The target is 2-amino-4-hydroxy-6-hydroxymethyldihydropteridine pyrophosphokinase from Leptospirillum.

Target sequence: MWFGVSLGGNLPGTPAAFSNVLRTVESDGCLTVLGVSDVYRTHPFGDASPPYWNQCFVGWTFLGGRAFFQKLECAERRFGRKGKGLLWPRRLDADLLFWHPGGGDLPERVVVPHPRLSLRPVLQLLLGEACRKGGVPFAFSGIPYPPGHPEGPPVPSGFLLFRRFSSACRKDSSA

Starting minibinder sequence: MSQDDKDFLQAAKEDAKILTKKEQKELLKVAEKVVKKNPGDSKDAKSMRRKLKIMKKVFKKANQ

Modelled complex:
Amino acid sequence: MWFGVSLGGNLPGTPAAFSNVLRTVESDGCLTVLGVSDVYRTHPFGDASPPYWNQCFVGWTFLGGRAFFQKLECAERRFGRKGKGLLWPRRLDADLLFWHPGGGDLPERVVVPHPRLSLRPVLQLLLGEACRKGGVPFAFSGIPYPPGHPEGPPVPSGFLLFRRFSSACRKDSSA
Amino acid sequence: MSQDDKDFLQAAKEDAKILTKKEQKELLKVAEKVVKKNPGDSKDAKSMRRKLKIMKKVFKKANQ
Repeated sequence: MWFGVSLGGNLPGTPAAFSNVLRTVESDGCLTVLGVSDVYRTHPFGDASPPYWNQCFVGWTFLGGRAFFQKLECAERRFGRKGKGLLWPRRLDADLLFWHPGGGDLPERVVVPHPRLSLRPVLQLLLGEACRKGGVPFAFSGIPYPPGHPEGPPVPSGFLLFRRFSSACRKDSSA
Repeated sequence: MSQDDKDFLQAAKEDAKILTKKEQKELLKVAEKVVKKNPGDSKDAKSMRRKLKIMKKVFKKANQ
């Protein structure tokens, strides 16, 4: 089964939480991460609000939908939970963007392609980057072409899209 | 054959229709790496080995 995931959050430590999710997914032994976008800072609520961090990753698994989604939820709870005392609460959203070829036993409440994917050009752009890096067909998302593809829609304007070298991103070597 | 294995067989057949021969080879490399990371006799490890055999058979037949 092919999967695409969006990571998001707007709290201190969000990029580190992304690293922890990716490391957990890759070390699980049942999941393979094939492509990872860079971490981006976005302004979903305008320039006066705190910036948001976004990252997408794509991969493949032997798991059925229920088992996969349970692992994704566990990672989200593990690294997105509020801390106590002087440890600030960390907010992490991990959304399943697509599950291809579909079918199987995903929980009933899980809708794929994710409803926000078609509504958020930034998610399409990041997912397109992850798919390109991983050699995963973007069309598995249910969208034919990502923004910026020659046959796709133009790259959205008005978003502050910047590349960020992230230690939370995939590490090729820990050495 | 479990229902999970039947669902996986159907998914492998869909992949064989959509993926190029090169993409199928790359996916098999990924799947073999996952199986190698899961040695032993757990239910999950045995399931992965069965599913890898399913993938290999489906892709071989699709390319003949």

Nothing here was measured: all structures and outcomes are computational predictions.

The first mutant is D15L. Asp15, in helix 1 of the binder, makes a hydrogen bond to the target's Trp2. Predicted binding is much weaker. The model cannot place the mutant on the target with confidence, so there are no new contacts to inspect. Leucine's side chain cannot hydrogen-bond, and it presumably offers too little packing to make up for that. The starting design remains the running best.

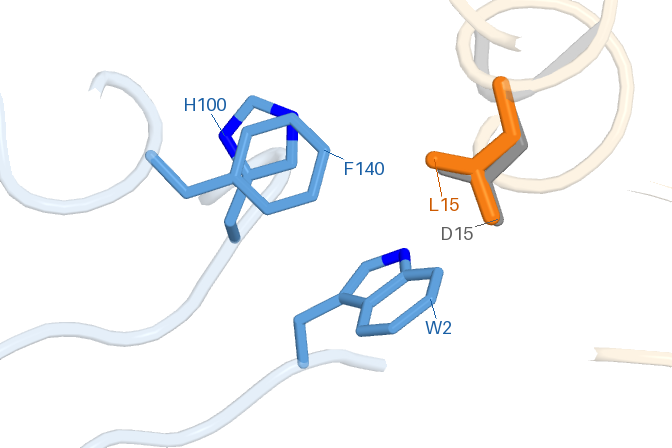
D15L overlaid on the earlier pose near Trp2, His100 and Phe140, with the old side chain in gray, the new one in orange and target residues in blue. The close-ups each come from a single predicted structure, whose polar contacts are dashed; a bond that most other predictions lack is treated as absent in the text.

Next is V30K, in helix 2, where the binder's valine rests against Thr32 and Leu34 on a strand of the target. The calculation strongly disfavors it, and no reliable binding mode emerges. A likely reason is that a compact nonpolar contact has been handed to a long, charged side chain, which is costly to shield from water.

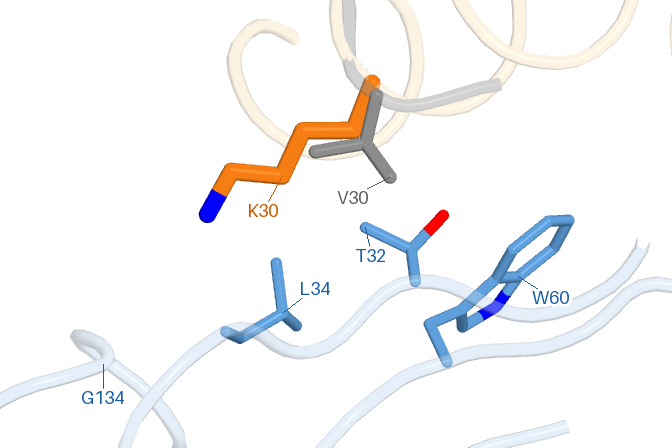
V30K with the target's Thr32, Leu34, Trp60 and Gly134.

L27I+V35Q changes two more helix 2 residues. Leu27 lies against the target's Trp2 and Trp60, and Val35 against its Phe62. This mutant underperforms badly in silico, and its placement is uncertain. Isoleucine branches closer to the backbone than leucine and may fit the tryptophans poorly, while glutamine brings a polar amide to an aromatic surface. Either could be responsible.

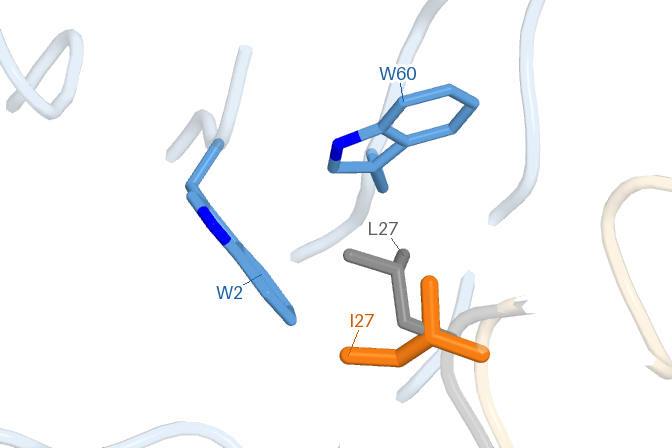
L27I superimposed on the earlier pose, beside the target's Trp2 and Trp60.

In A11L+V34W, both side chains grow. The binder's Ala11, in helix 1, touches the target's Pro101, and Val34, in helix 2, touches Cys30 and Phe62. The pair is predicted to be highly deleterious, leaving no trustworthy complex. Leucine may overfill the space next to the proline, or the rigid indole may be too big for position 34, but this mutant cannot separate the two.

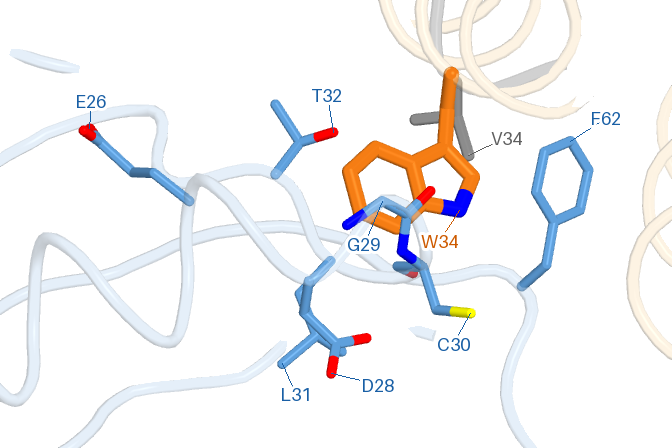
V34W overlaid on the earlier pose, among target residues including Cys30, Leu31, Thr32 and Phe62.

D7G+A11L combines the same replacement of Ala11, the partner of the target's Pro101, with a change at the binder's Asp7, which only grazes the target's Gly104. Predicted binding is sharply reduced, again without a dependable pose. With A11L common to two poor mutants, crowding at Pro101 is a reasonable suspicion. It is not established, since glycine tends to destabilize helices and could do harm of its own.

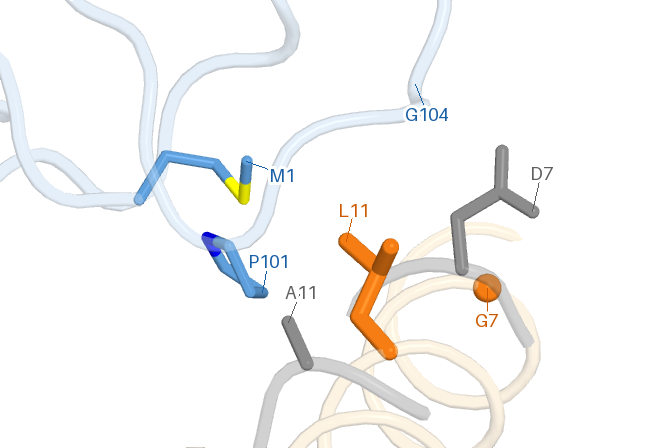
D7G+A11L with the target's Met1, Pro101 and Gly104.

V30R+K51N revisits the binder's Val30, next to the target's Thr32 and Leu34, and also replaces Lys51 in helix 3. That lysine lies along the target's Phe62 and hydrogen-bonds to its backbone. The mutant is heavily disfavored by the calculation, which settles on no convincing arrangement. Arginine at position 30 plausibly has the same problem as lysine, and asparagine at 51 may be too short to reach the backbone.

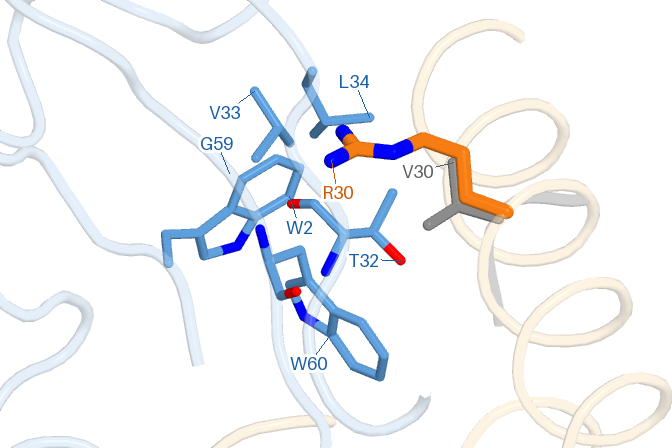
V30R superimposed on the earlier pose, with target residues including Trp2, Thr32, Leu34 and Trp60.

K51R is tested alone, changing the binder lysine that contacts both the target's Phe62 and that residue's backbone. Predicted binding is far weaker, and the model loses confidence in where the binder sits. Positive charge is evidently not enough. Perhaps lysine's slim chain and small amino group meet a geometry that the broad, flat guanidinium cannot.

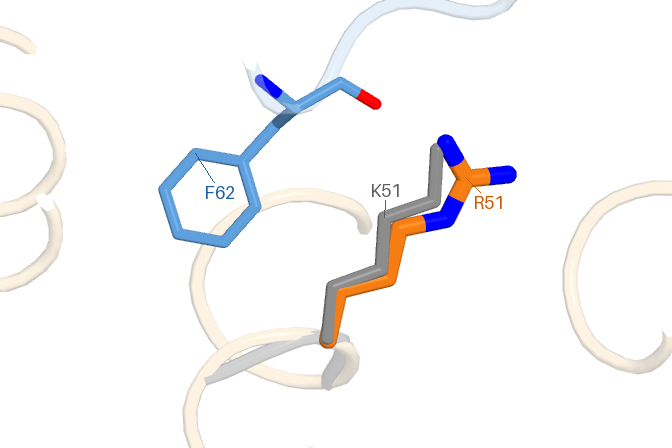
K51R overlaid on the earlier pose, next to the target's Phe62.

D7N swaps a carboxylate for an amide at the binder's Asp7, which has only a glancing contact with the target's Gly104. Predicted binding is improved. Asn7 touches Gly104 just as lightly, and the binder's Met55 loses its contact with the target's Phe62, so the contacts do not explain the gain. One possibility is that removing a negative charge eases repulsion from the target's nearby Asp105. This mutant becomes the running best, and D7N is carried forward.

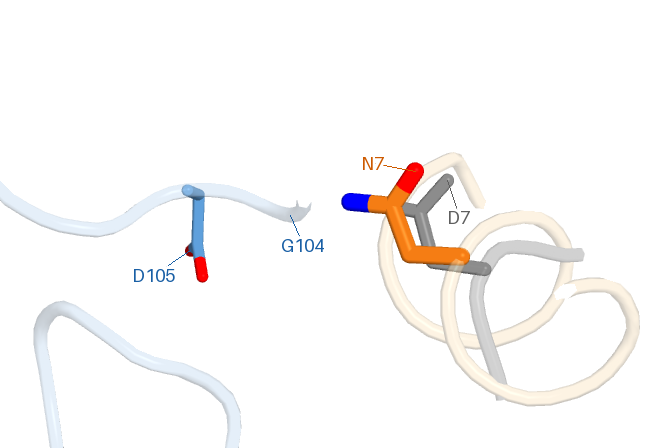
D7N with the target's Gly104 and Asp105.

On that background comes M48R+L52I, both in helix 3. The binder's Met48 sits against the target's Cys30 and Phe62, while Leu52 just brushes Phe62. The mutant falls far short of the running best in silico and has no well-defined pose. Putting a charge in place of methionine on a nonpolar patch seems the likelier cause, although the isoleucine may contribute.

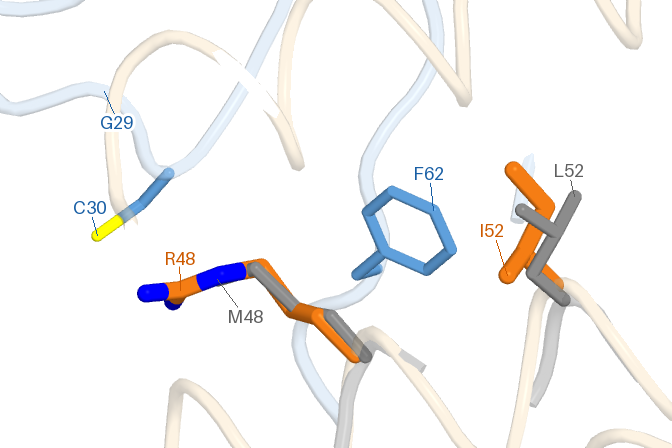
M48R+L52I with the target's Gly29, Cys30 and Phe62.

L27V+L52I alters the binder's Leu27, which spans the target's Trp2 and Trp60, along with Leu52 at the fringe of Phe62. The combination is predicted to be strongly deleterious. Val27 keeps Trp2 but no longer reaches Trp60, and Ile52 has no consistent partner.

The rest of the interface shifts too. The binder's Asp15 loses its hydrogen bond to Trp2, Ile18 cedes the target's Phe140 to Leu19, and Val30 cedes the target's Thr32 to Val34. This suggests that leucine's reach at position 27 helps seat the binder, though neither mutation is tested alone.

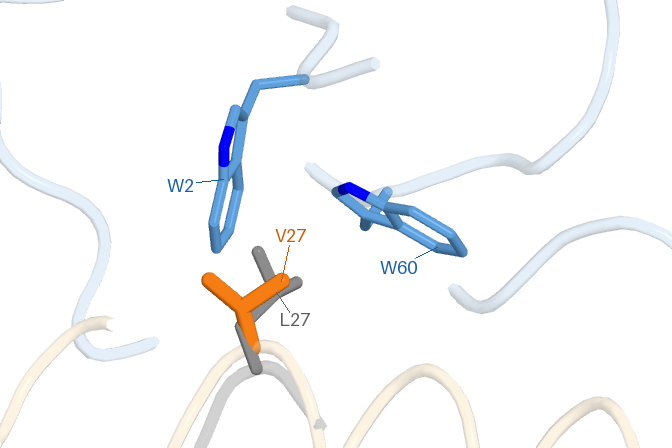
L27V with the target's Trp2 and Trp60.

D15L is now tried with Asn7 in place, again replacing the binder aspartate that hydrogen-bonds to the target's Trp2. Predicted binding drops steeply. As before, no credible complex forms, so on both backgrounds leucine appears unable to compensate for the missing polar interaction.

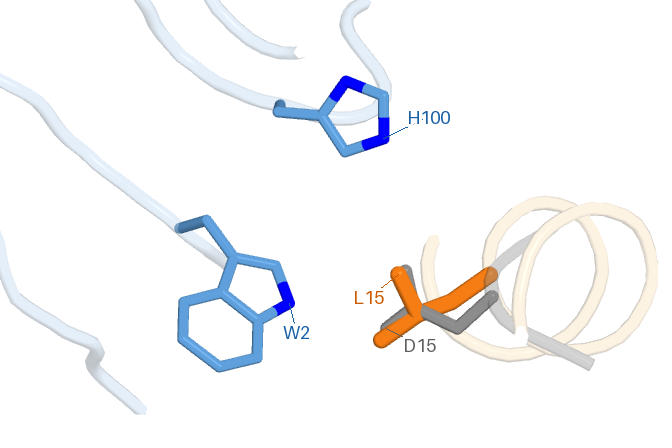
D15L with the target's Trp2 and His100.

E14D shortens the binder's Glu14, a helix 1 residue that leans on the target's Pro101, by one methylene. The calculation disfavors it by a wide margin. Asp14 hardly reaches the proline. Since the charge is the same, the useful part of glutamate is probably its nonpolar stem, and aspartate's poorer helix propensity may add to the cost.

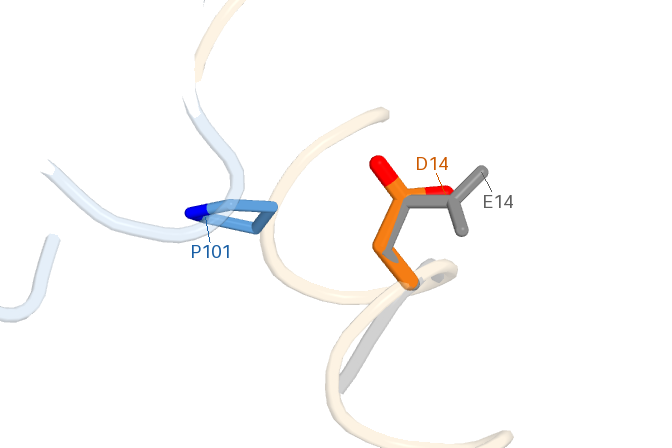
E14D with the target's Pro101.

F8W enlarges the binder's Phe8, in helix 1, which nestles against the target's Trp60 and Phe62. Predicted binding is greatly reduced. Trp8 keeps both partners and adds the target's Met1, so the contacts alone do not account for the result. The larger ring may fit less comfortably, a reminder that touching more residues need not mean packing better.

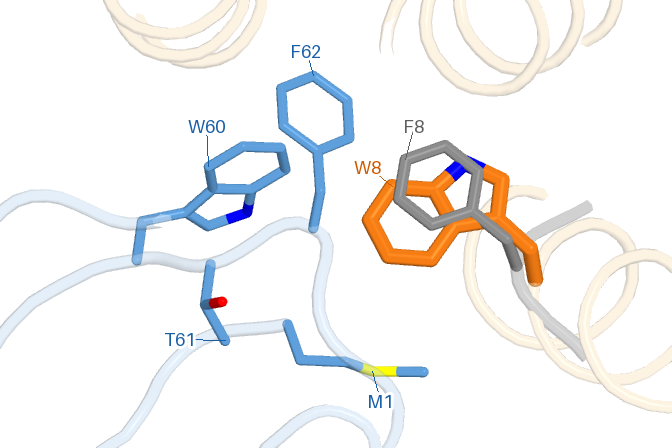
F8W with the target's Met1, Trp60, Thr61 and Phe62.

V34L+K37R makes two changes in helix 2. In the running best, the binder's Val34 touches only the target's Phe62, and Lys37 has no lasting contact with the target. This mutant outperforms the running best in silico by a large margin. Leu34 reaches the target's Leu31, Thr32 and Trp60 as well as Phe62, while Arg37 still has no regular partner. Elsewhere, the binder's Asp44 meets the target's Cys30, and Val30 lets go of Thr32.

Leucine probably fills space that valine leaves empty, without the bulk of the tryptophan tried earlier. That makes V34L the more plausible contributor, but it is not isolated. Both mutations enter the new running best.

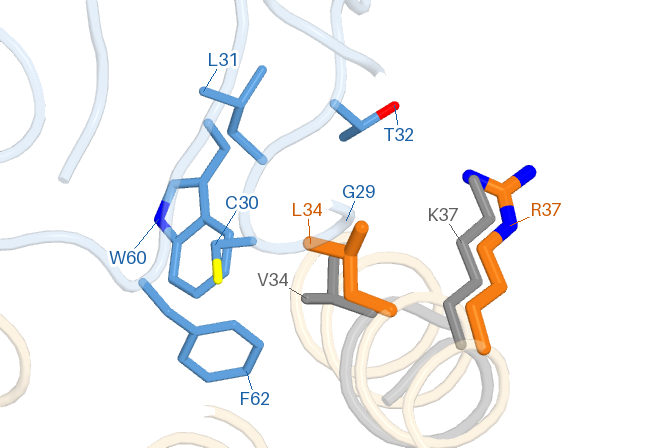
V34L+K37R with target residues including Leu31, Thr32, Trp60 and Phe62.

N7D+K51N restores aspartate at the binder's Asn7, which here skims the target's Gly104 and Asp105, and shortens Lys51, the hydrogen-bond donor to the target's Phe62 backbone. Predicted binding is much weaker. Asn51 still touches Phe62 but loses the hydrogen bond, and Asp7 has no stable contact. The binder's Asn38 also stops packing against the target's Gly29, while Leu19 picks up the target's Trp2 and the binder's Leu34 picks up Cys30. The lost bond and the restored negative charge could both matter.

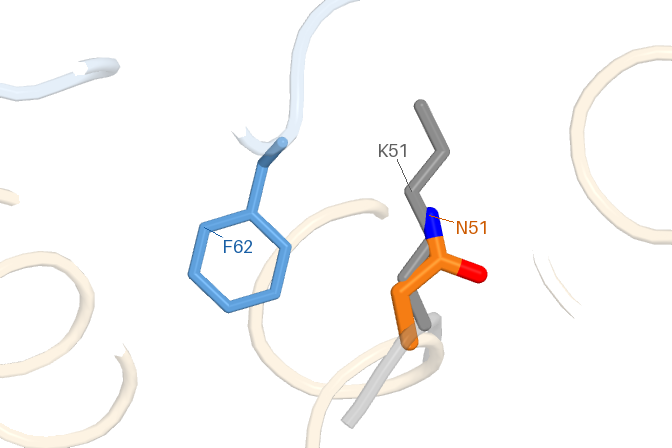
K51N with the target's Phe62.

E14V+D15W changes neighbors in helix 1: the binder's Glu14, which rests on the target's Pro101, and Asp15, which hydrogen-bonds to its Trp2. The pair is predicted to be beneficial. Val14 retains the proline contact, consistent with a need for nonpolar surface there. Trp15 spreads across the target's Met1, Trp2, Trp60 and Pro101 and hydrogen-bonds to His100. In helix 2, the binder's Val30 gains the target's Trp60 and Leu34 gains Cys30.

Unlike leucine, tryptophan offers both a broad ring and a hydrogen-bond donor, which may be why it can replace Asp15. The gain still belongs to the pair, and both mutations are kept.

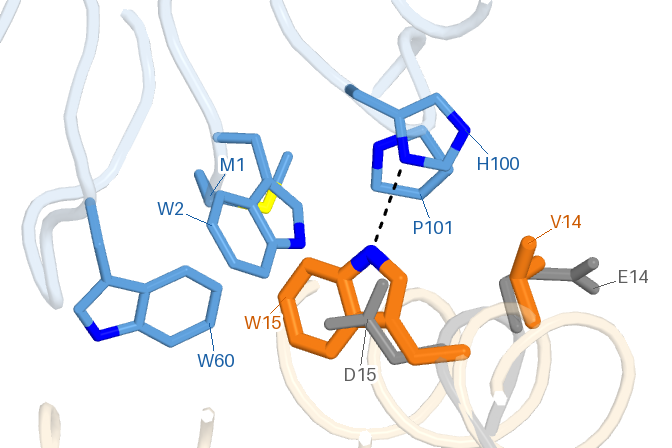
E14V+D15W with the target's Met1, Trp2, Trp60, His100 and Pro101.

The overall best is therefore D7N+E14V+D15W+V34L+K37R. It has a confidently modelled interface and much stronger predicted binding than the starting design.

Final sequence: MSQDDKNFLQAAKVWAKILTKKEQKELLKVAEKLVKRNPGDSKDAKSMRRKLKIMKKVFKKANQ

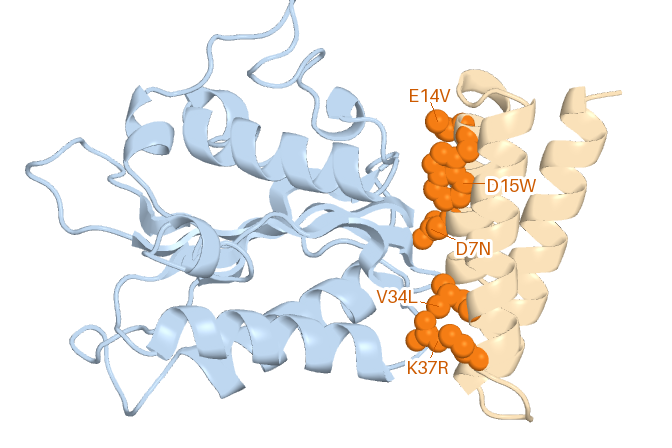
The final complex, with the target in pale blue, the binder in pale orange and the side chains that differ from the start as orange spheres.

For this target, the predictions favor well-fitted nonpolar packing around its Trp2, Trp60 and Phe62. On the binder, that means phenylalanine at 8, leucine at 27 and 34, and valine at 30, supported by Ala31, Val35, Met48, Leu52 and Met55. Facing the target's Pro101, the best design has a small residue at 11 and a nonpolar one at 14, with Ile18 reaching Phe140 nearby. Position 15 does best with a side chain that both packs and hydrogen-bonds, as tryptophan does when paired with Val14. Binder Lys51 and Asn38 supply hydrogen bonds to the target backbone at Phe62 and Gly29.

Near the target's Asp105, the predictions prefer neutral asparagine to aspartate at binder position 7, and the binder's Asp4 remains an untested like-charge neighbor. They argue against a positive charge at 30, tryptophan at 8, aspartate at 14, leucine at 15 and either replacement tried for Lys51. Extra bulk at 11, beta-branching at 27 or 52, tryptophan at 34, glutamine at 35 and arginine at 48 also look risky, although that evidence comes only from double mutants.